The target is a DUF433 domain-containing protein from Nitrospira sp.

Target sequence: MTTATSHPYIVSSDNILHGTPIVAGTRTPVRAIAELWKFGVAPEEILVRLPQLTLAQVFDALSYYQDQRSAIDEDIARQRVSADQIHPRLR

Starting minibinder sequence: SEELFAFFRENYGIELSEESLKAMSSEEFSKFTLDFVENMPEDNDEAGWYYLIQLIMLYDELQR

Co-folded model of the target and the binder:
Amino acid sequence: MTTATSHPYIVSSDNILHGTPIVAGTRTPVRAIAELWKFGVAPEEILVRLPQLTLAQVFDALSYYQDQRSAIDEDIARQRVSADQIHPRLR
Amino acid sequence: SEELFAFFRENYGIELSEESLKAMSSEEFSKFTLDFVENMPEDNDEAGWYYLIQLIMLYDELQR
């Protein structure tokens, strides 16, 4: 059910967010951390905004993101398309 | 922004606006995000995560 990864704080669980990588014990998806970081939020600020996390967990999630960039970026894009279809922002 | 605020109102009963967000201190906003994450359904609230991240981005923009 819960599957370890090569990263000490990152797991996947079939019952949590359809098995997307999360920070163990927090239900926080790696894509959420990656999305904030890509927006320009520093790792220390990510911790402030999601205070259930530790800085070690944030860095590990970002390290995982770098190892699995294509998969996480596709997951992020999938979430945006779903929101746009409900509330389209056409030009 | 209306879609974002409607999500929190309709799904969690939380009233938000740009004005209320801009007025929140960093400490108050951090408590809000922690409380929100703790109250999410345990299984698969992907929309909750999507809109929470959008809210954090908006909050940070409003603080500039």

All complexes described here are computed models, and the binding outcomes are predictions drawn from them rather than measurements.

## Variant 1: E38R

The replacement E38R, in helix 3 of the binder, leaves predicted affinity about the same. Glu38 has no persistent partner on the target, and the arginine only grazes target Arg27, so the charge reversal falls at the margin of the interface. The starting design remains the incumbent.

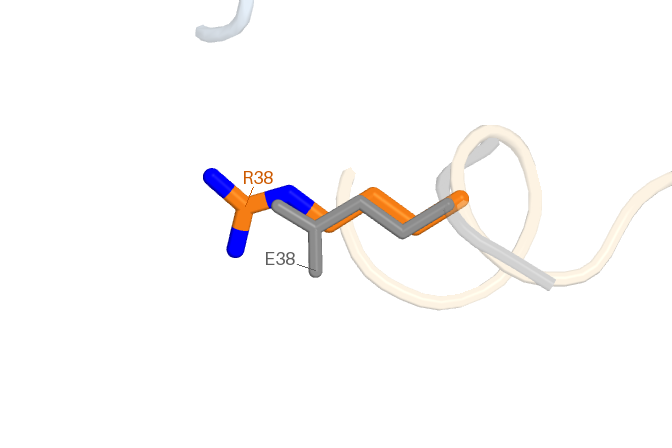
Close-up of E38R with the old side chain in gray and the new in orange; target residues, blue in these close-ups, are too distant to be drawn here. Each close-up shows one of several predicted models, with close polar atoms joined by dashes; the text goes by what most predictions agree on, which may be fewer bonds.

## Variant 2: D60E

With D60E, in helix 4, predicted affinity increases, and this variant becomes the incumbent. Both acids form a salt bridge with target Arg49, but glutamate is longer by a methylene group. That reach may allow a better approach to the arginine, even though it brings the carboxylate near the like charge of target Glu45. Among other shifts, binder Ser30 gains a hydrogen bond to Arg49, while binder Glu3 loses its salt bridge to target Arg89.

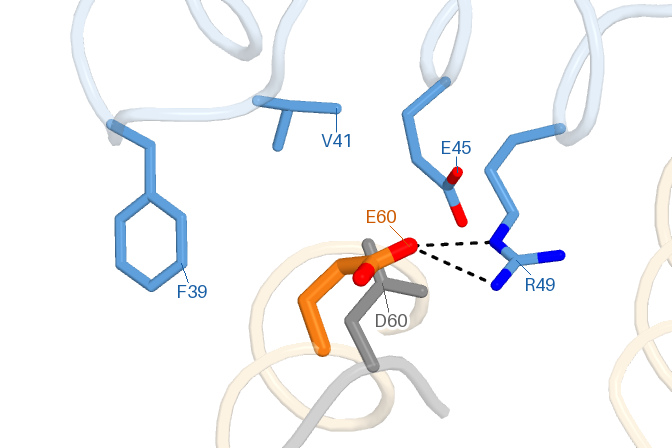
D60E with target Phe39, Val41, Glu45 and Arg49.

## Variant 3: V37I

V37I, in helix 3, ranks level with the incumbent and is not kept. Valine and isoleucine alike make only glancing contact with target Leu50 and Gln52, so the added carbon apparently finds little to bury.

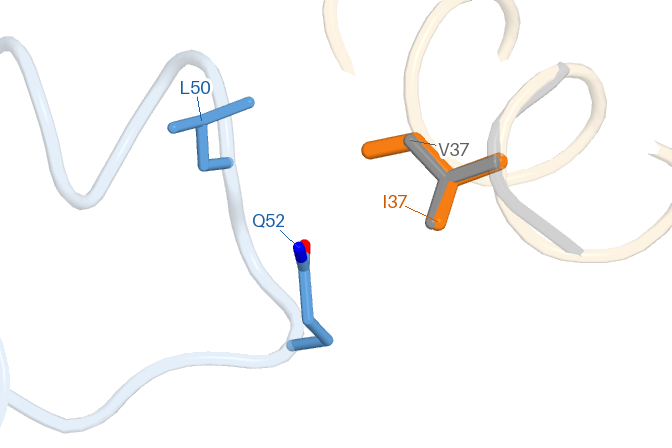
V37I beside target Leu50 and Gln52.

## Variant 4: I56L

I56L, in helix 4, is computed to be unfavorable. Either isomer rests against target Leu36 and Arg49, but the surroundings change: binder Ile53 loses contact with Leu36, and binder Glu46 loses its hydrogen bond to target Gln79. Moving the branch point of the side chain may alter how the helix seats.

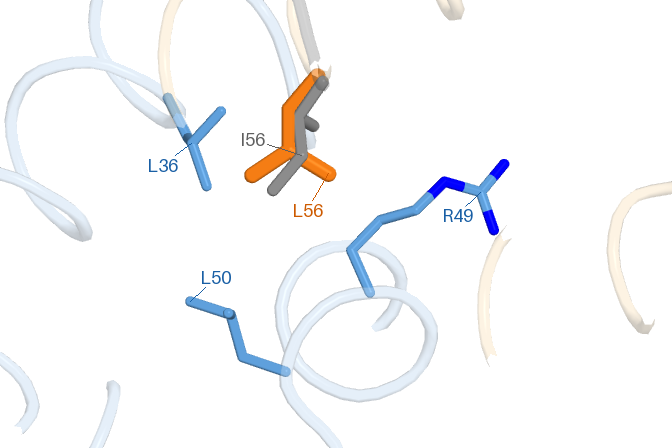
I56L among target Leu36, Arg49 and Leu50.

## Variant 5: E3A+Q54R

The pair E3A+Q54R is expected to enhance affinity, and both replacements are carried forward. In helix 1, alanine gives up the faint contact of Glu3 with target Ala83 and Ile86. In helix 4, Gln54 only brushes target Glu35 and Arg80, whereas Arg54 forms a salt bridge with Glu35, and binder Met57 settles against the same glutamate. The new charge pair is the likelier source of the gain, although this variant cannot separate the two replacements.

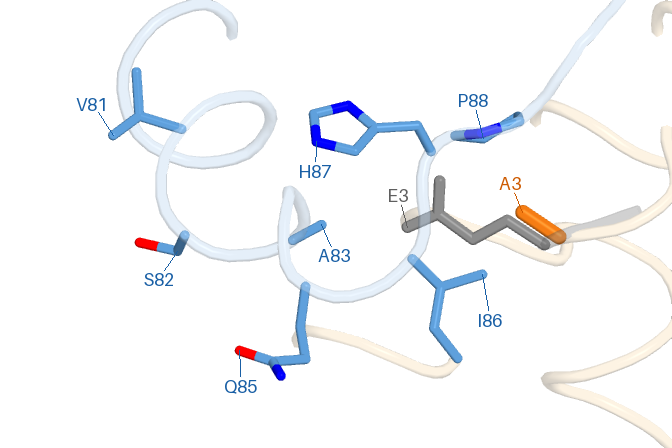
E3A with nearby target residues, including Ala83, Ile86 and His87.

## Variant 6: N44D

N44D, in the loop before helix 4, is computed to be neutral, and the incumbent stands. Neither the amide nor the acid holds a lasting contact with the target.

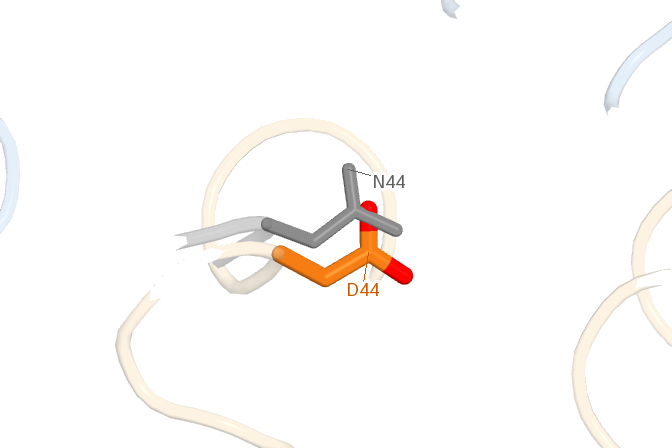
N44D, with no target residue near enough to be drawn.

## Variant 7: E18F+E46L

Predicted affinity decreases with E18F+E46L. Binder position 18, in helix 2, does not engage the target in either form. In helix 4, Leu46 still lies against target Leu17 and His18, but it cannot make the side-chain hydrogen bonds that Glu46 offers to target His18 and Gln79, and has only a backbone bond to Gln79. That loss is a plausible cause, though the phenylalanine could also affect the binder itself.

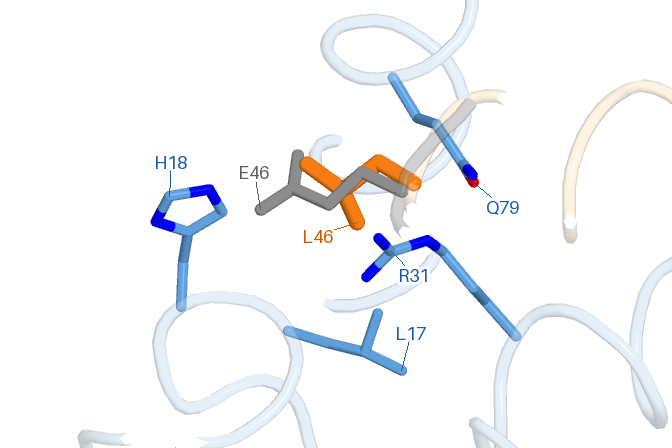
E46L with target Leu17, His18, Arg31 and Gln79.

## Variant 8: F7Y

F7Y, in helix 1, makes no appreciable difference to predicted affinity and is set aside. Neither ring keeps a stable contact with the target in this comparison, leaving the added hydroxyl without an evident partner there.

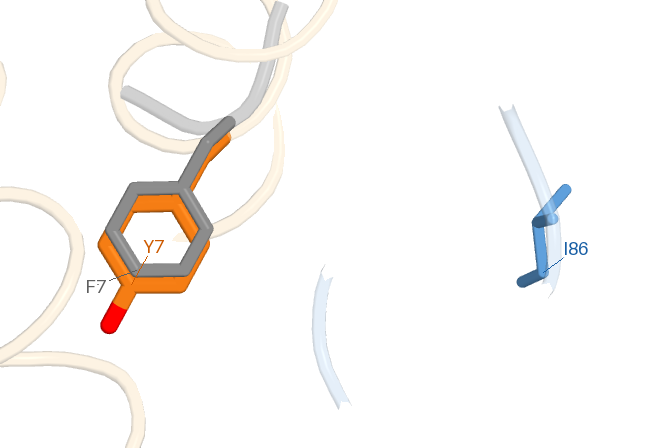
F7Y shown with target Ile86.

## Variant 9: M57Y

M57Y, in helix 4, ranks worse than the incumbent. Met57 spans target Glu35 and Phe39, whereas tyrosine keeps only Phe39, and binder Glu61 loses its own contact with that ring. A flexible methionine probably follows this surface better than a rigid aromatic group can.

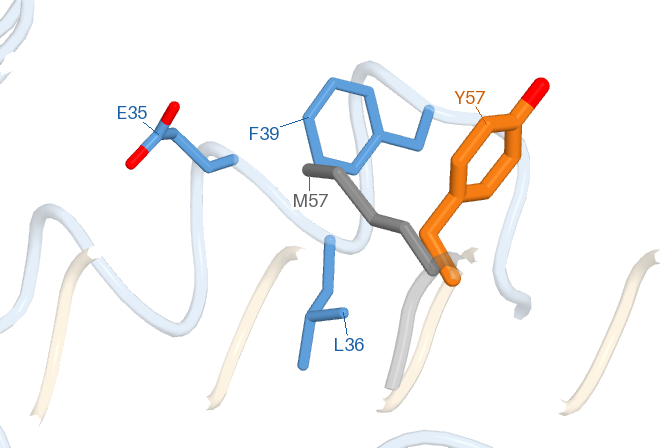
M57Y facing target Glu35, Leu36 and Phe39.

## Variant 10: Y50L+R54Y

Together, the helix 4 replacements Y50L+R54Y are expected to reduce affinity. Binder Tyr50 lies across target Gln79, Arg80 and Ala83, while the smaller leucine merely skims target Arg31 and Gln79. Binder Tyr54 finds target Ile86, but at the price of the salt bridge to target Glu35. A broad aromatic contact and a charge pair disappear at once, and either loss could matter.

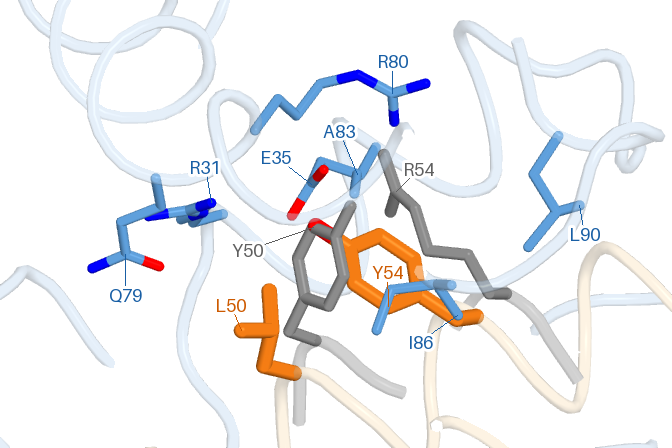
Y50L+R54Y with target residues including Glu35, Gln79, Arg80, Ala83 and Ile86.

## Variant 11: M57V+Y59W

M57V+Y59W, also in helix 4, is computed to be unfavorable. Binder Trp59 leans on target Arg49 as the tyrosine does. Binder Val57 retains target Phe39 but not Glu35, the same loss seen with tyrosine at this position. Contacts also rearrange near the start of the helix, where binder Trp49 loses its hydrogen bond to the backbone of target Arg27. The result fits a preference for methionine at 57, but Trp59 may share the blame.

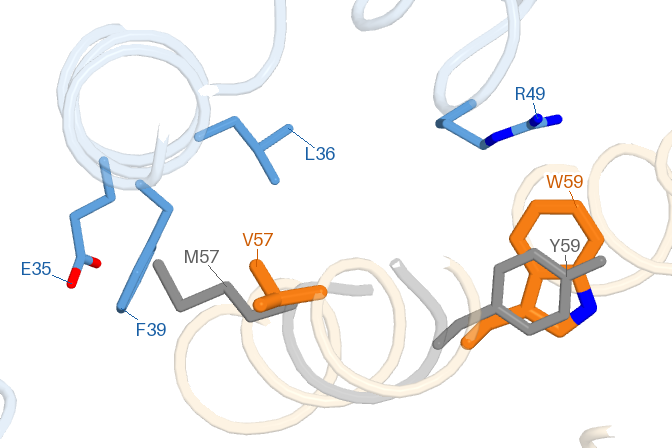
M57V+Y59W with target Glu35, Leu36, Phe39 and Arg49.

## Variant 12: R54T

With R54T, predicted affinity decreases. The short, neutral threonine loses the salt bridge to target Glu35 and finds no regular contact in its place. Because this replacement comes alone, it shows that the predictions value Arg54, and it supports the inference that arginine contributes to the gain from E3A+Q54R.

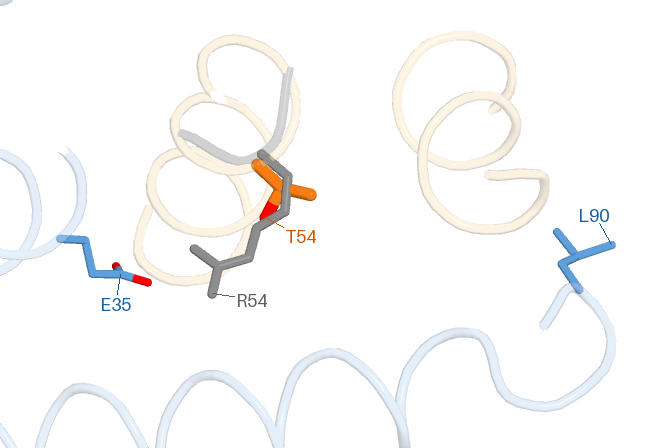
R54T with target Glu35 and Leu90.

## Variant 13: S1A+W49F

S1A+W49F ranks far worse than the incumbent. The binder's first residue has no sustained target contact before or after. Trp49, in helix 4, nestles among target Leu17, Thr28, Pro29, Ala32 and Leu50 and hydrogen bonds to the backbone of target Arg27. Phenylalanine touches Arg27, Thr28 and Pro29, but no longer reaches the leucines or the alanine, and it has no ring NH to donate. Losing the indole very likely explains the large drop, although W49F is not tested alone.

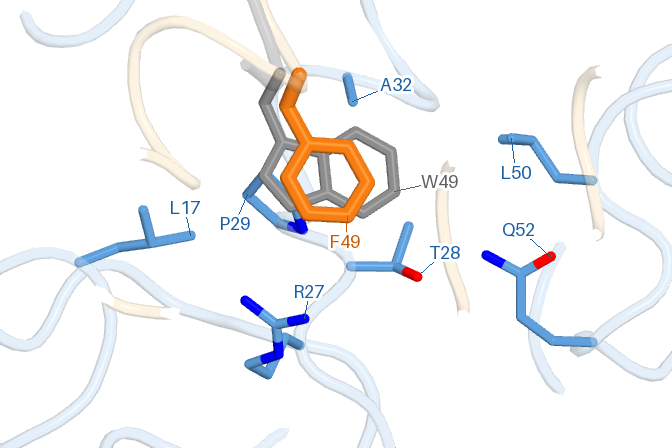
W49F among target residues including Leu17, Arg27, Thr28, Pro29, Ala32 and Leu50.

## Variant 14: D45L

D45L, at the start of helix 4, is computed to be favorable and gives a new incumbent. Binder Asp45 contacts target Leu17, and leucine keeps that contact while extending to target Arg27. A hydrocarbon side chain probably suits Leu17 and the aliphatic stem of the arginine better than a carboxylate does. Arg27 also gains packing from binder Trp49 and a hydrogen bond from the backbone of binder Val37. Binder Glu46 loses its hydrogen bond to target Gln79, so that bond appears dispensable here.

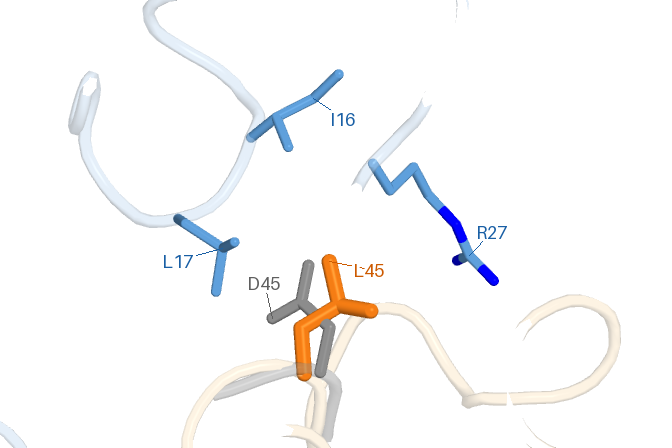
D45L beside target Ile16, Leu17 and Arg27.

## Variant 15: Y59I

Y59I, in helix 4, is expected to reduce affinity. Tyr59 lies against target Arg49, which isoleucine scarcely reaches. In helix 3, binder Ser26 and Ser30 also lose their hydrogen bonds to Arg49, and binder Thr33 loses its bond to that residue's backbone. The ring may help hold the arginine where these polar partners can meet it.

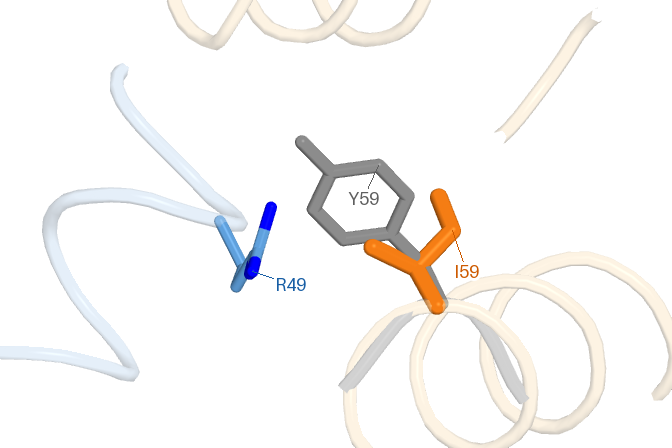
Y59I next to target Arg49.

## Variant 16: E46D+R54Q

The helix 4 combination E46D+R54Q ranks worse. Binder Glu46 contacts only target Leu17 in the incumbent, and aspartate adds packing with target Gln79, a hydrogen bond to His18 and a salt bridge to Arg31. Binder Gln54 removes the close approach of like charges at target Arg80, but gives up the salt bridge to target Glu35, which binder Met57 also ceases to touch. Given R54T, the loss at 54 probably outweighs any benefit at 46, though the effect of aspartate alone is unknown.

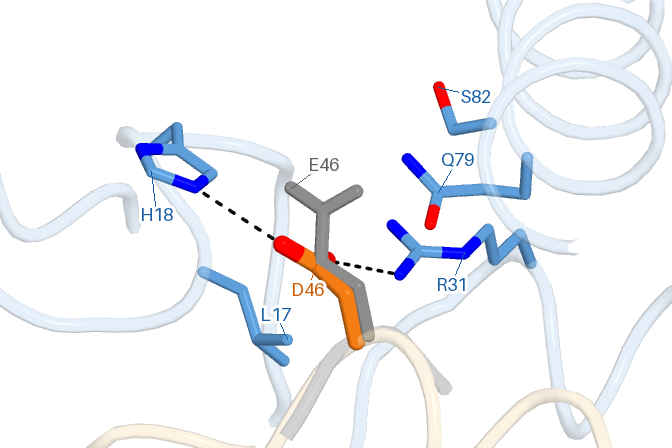
E46D with target Leu17, His18, Arg31, Gln79 and Ser82.

## Variant 17: L34K

Predicted affinity holds steady with L34K, in helix 3, and the incumbent is retained. Leu34 contacts target Pro51 and Gln52, while lysine keeps only Pro51. Its methylene chain presumably stands in well enough for leucine.

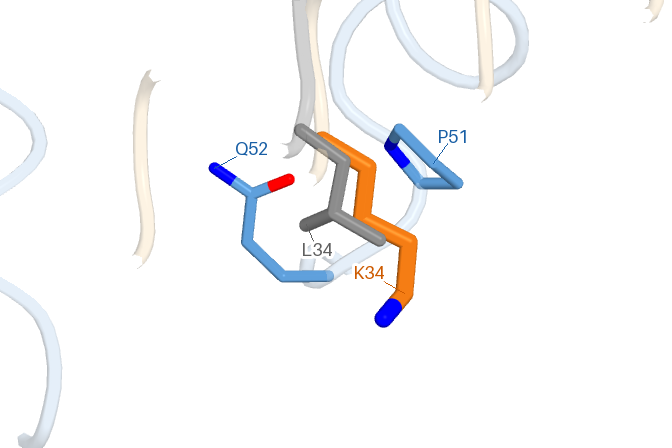
L34K with target Pro51 and Gln52.

## Variant 18: E60Q

E60Q, in helix 4, ranks about the same as the incumbent and is not adopted. Glutamine exchanges the salt bridge to target Arg49 for a hydrogen bond, and removes the negative charge near target Glu45. These effects may cancel. Read alongside D60E, the result suggests that reach matters more than charge at this position.

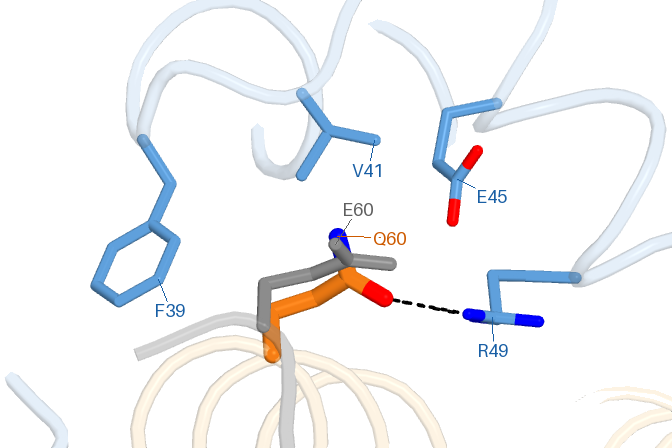
E60Q with target Phe39, Val41, Glu45 and Arg49.

## The resulting design

The best design carries E3A+D45L+Q54R+D60E. It ranks far better than the starting design, and its interface is predicted with confidence.

Final sequence: SEALFAFFRENYGIELSEESLKAMSSEEFSKFTLDFVENMPEDNLEAGWYYLIRLIMLYEELQR

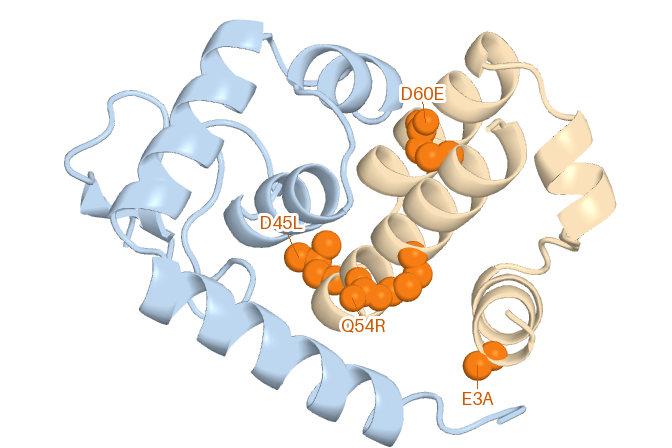
The whole final complex, with the target in pale blue, the binder in pale orange and the side chains that differ from the start as orange spheres.

## What this target wants from a binder

The predictions favor an interface carried mainly by binder helix 4. Its apparent anchor is tryptophan at 49, which spans the target surface from Leu17 to Leu50 and donates a hydrogen bond to the Arg27 backbone. Beside it, leucine is preferred to aspartate at binder position 45. Farther along, the models favor arginine at 54 to pair with target Glu35, isoleucine at 56 against target Leu36, and methionine at 57 across target Glu35 and Phe39. Binder Tyr50 also looks worth keeping, though the evidence comes from a paired replacement.

Around target Arg49, the predictions favor an aromatic ring at binder position 59 and a polar side chain as long as glutamate or glutamine at 60, accompanied by hydrogen bonds from binder Ser26, Ser30 and Thr33. Binder positions 7, 34, 37, 38 and 44 tolerate the replacements tried, with no predicted gain.

The models disfavor leucine at binder position 56, tyrosine at 57, isoleucine at 59 and loss of the positive charge at 54. Paired replacements also cast doubt on leucine at 46, valine at 57 and, above all, a smaller ring in place of Trp49.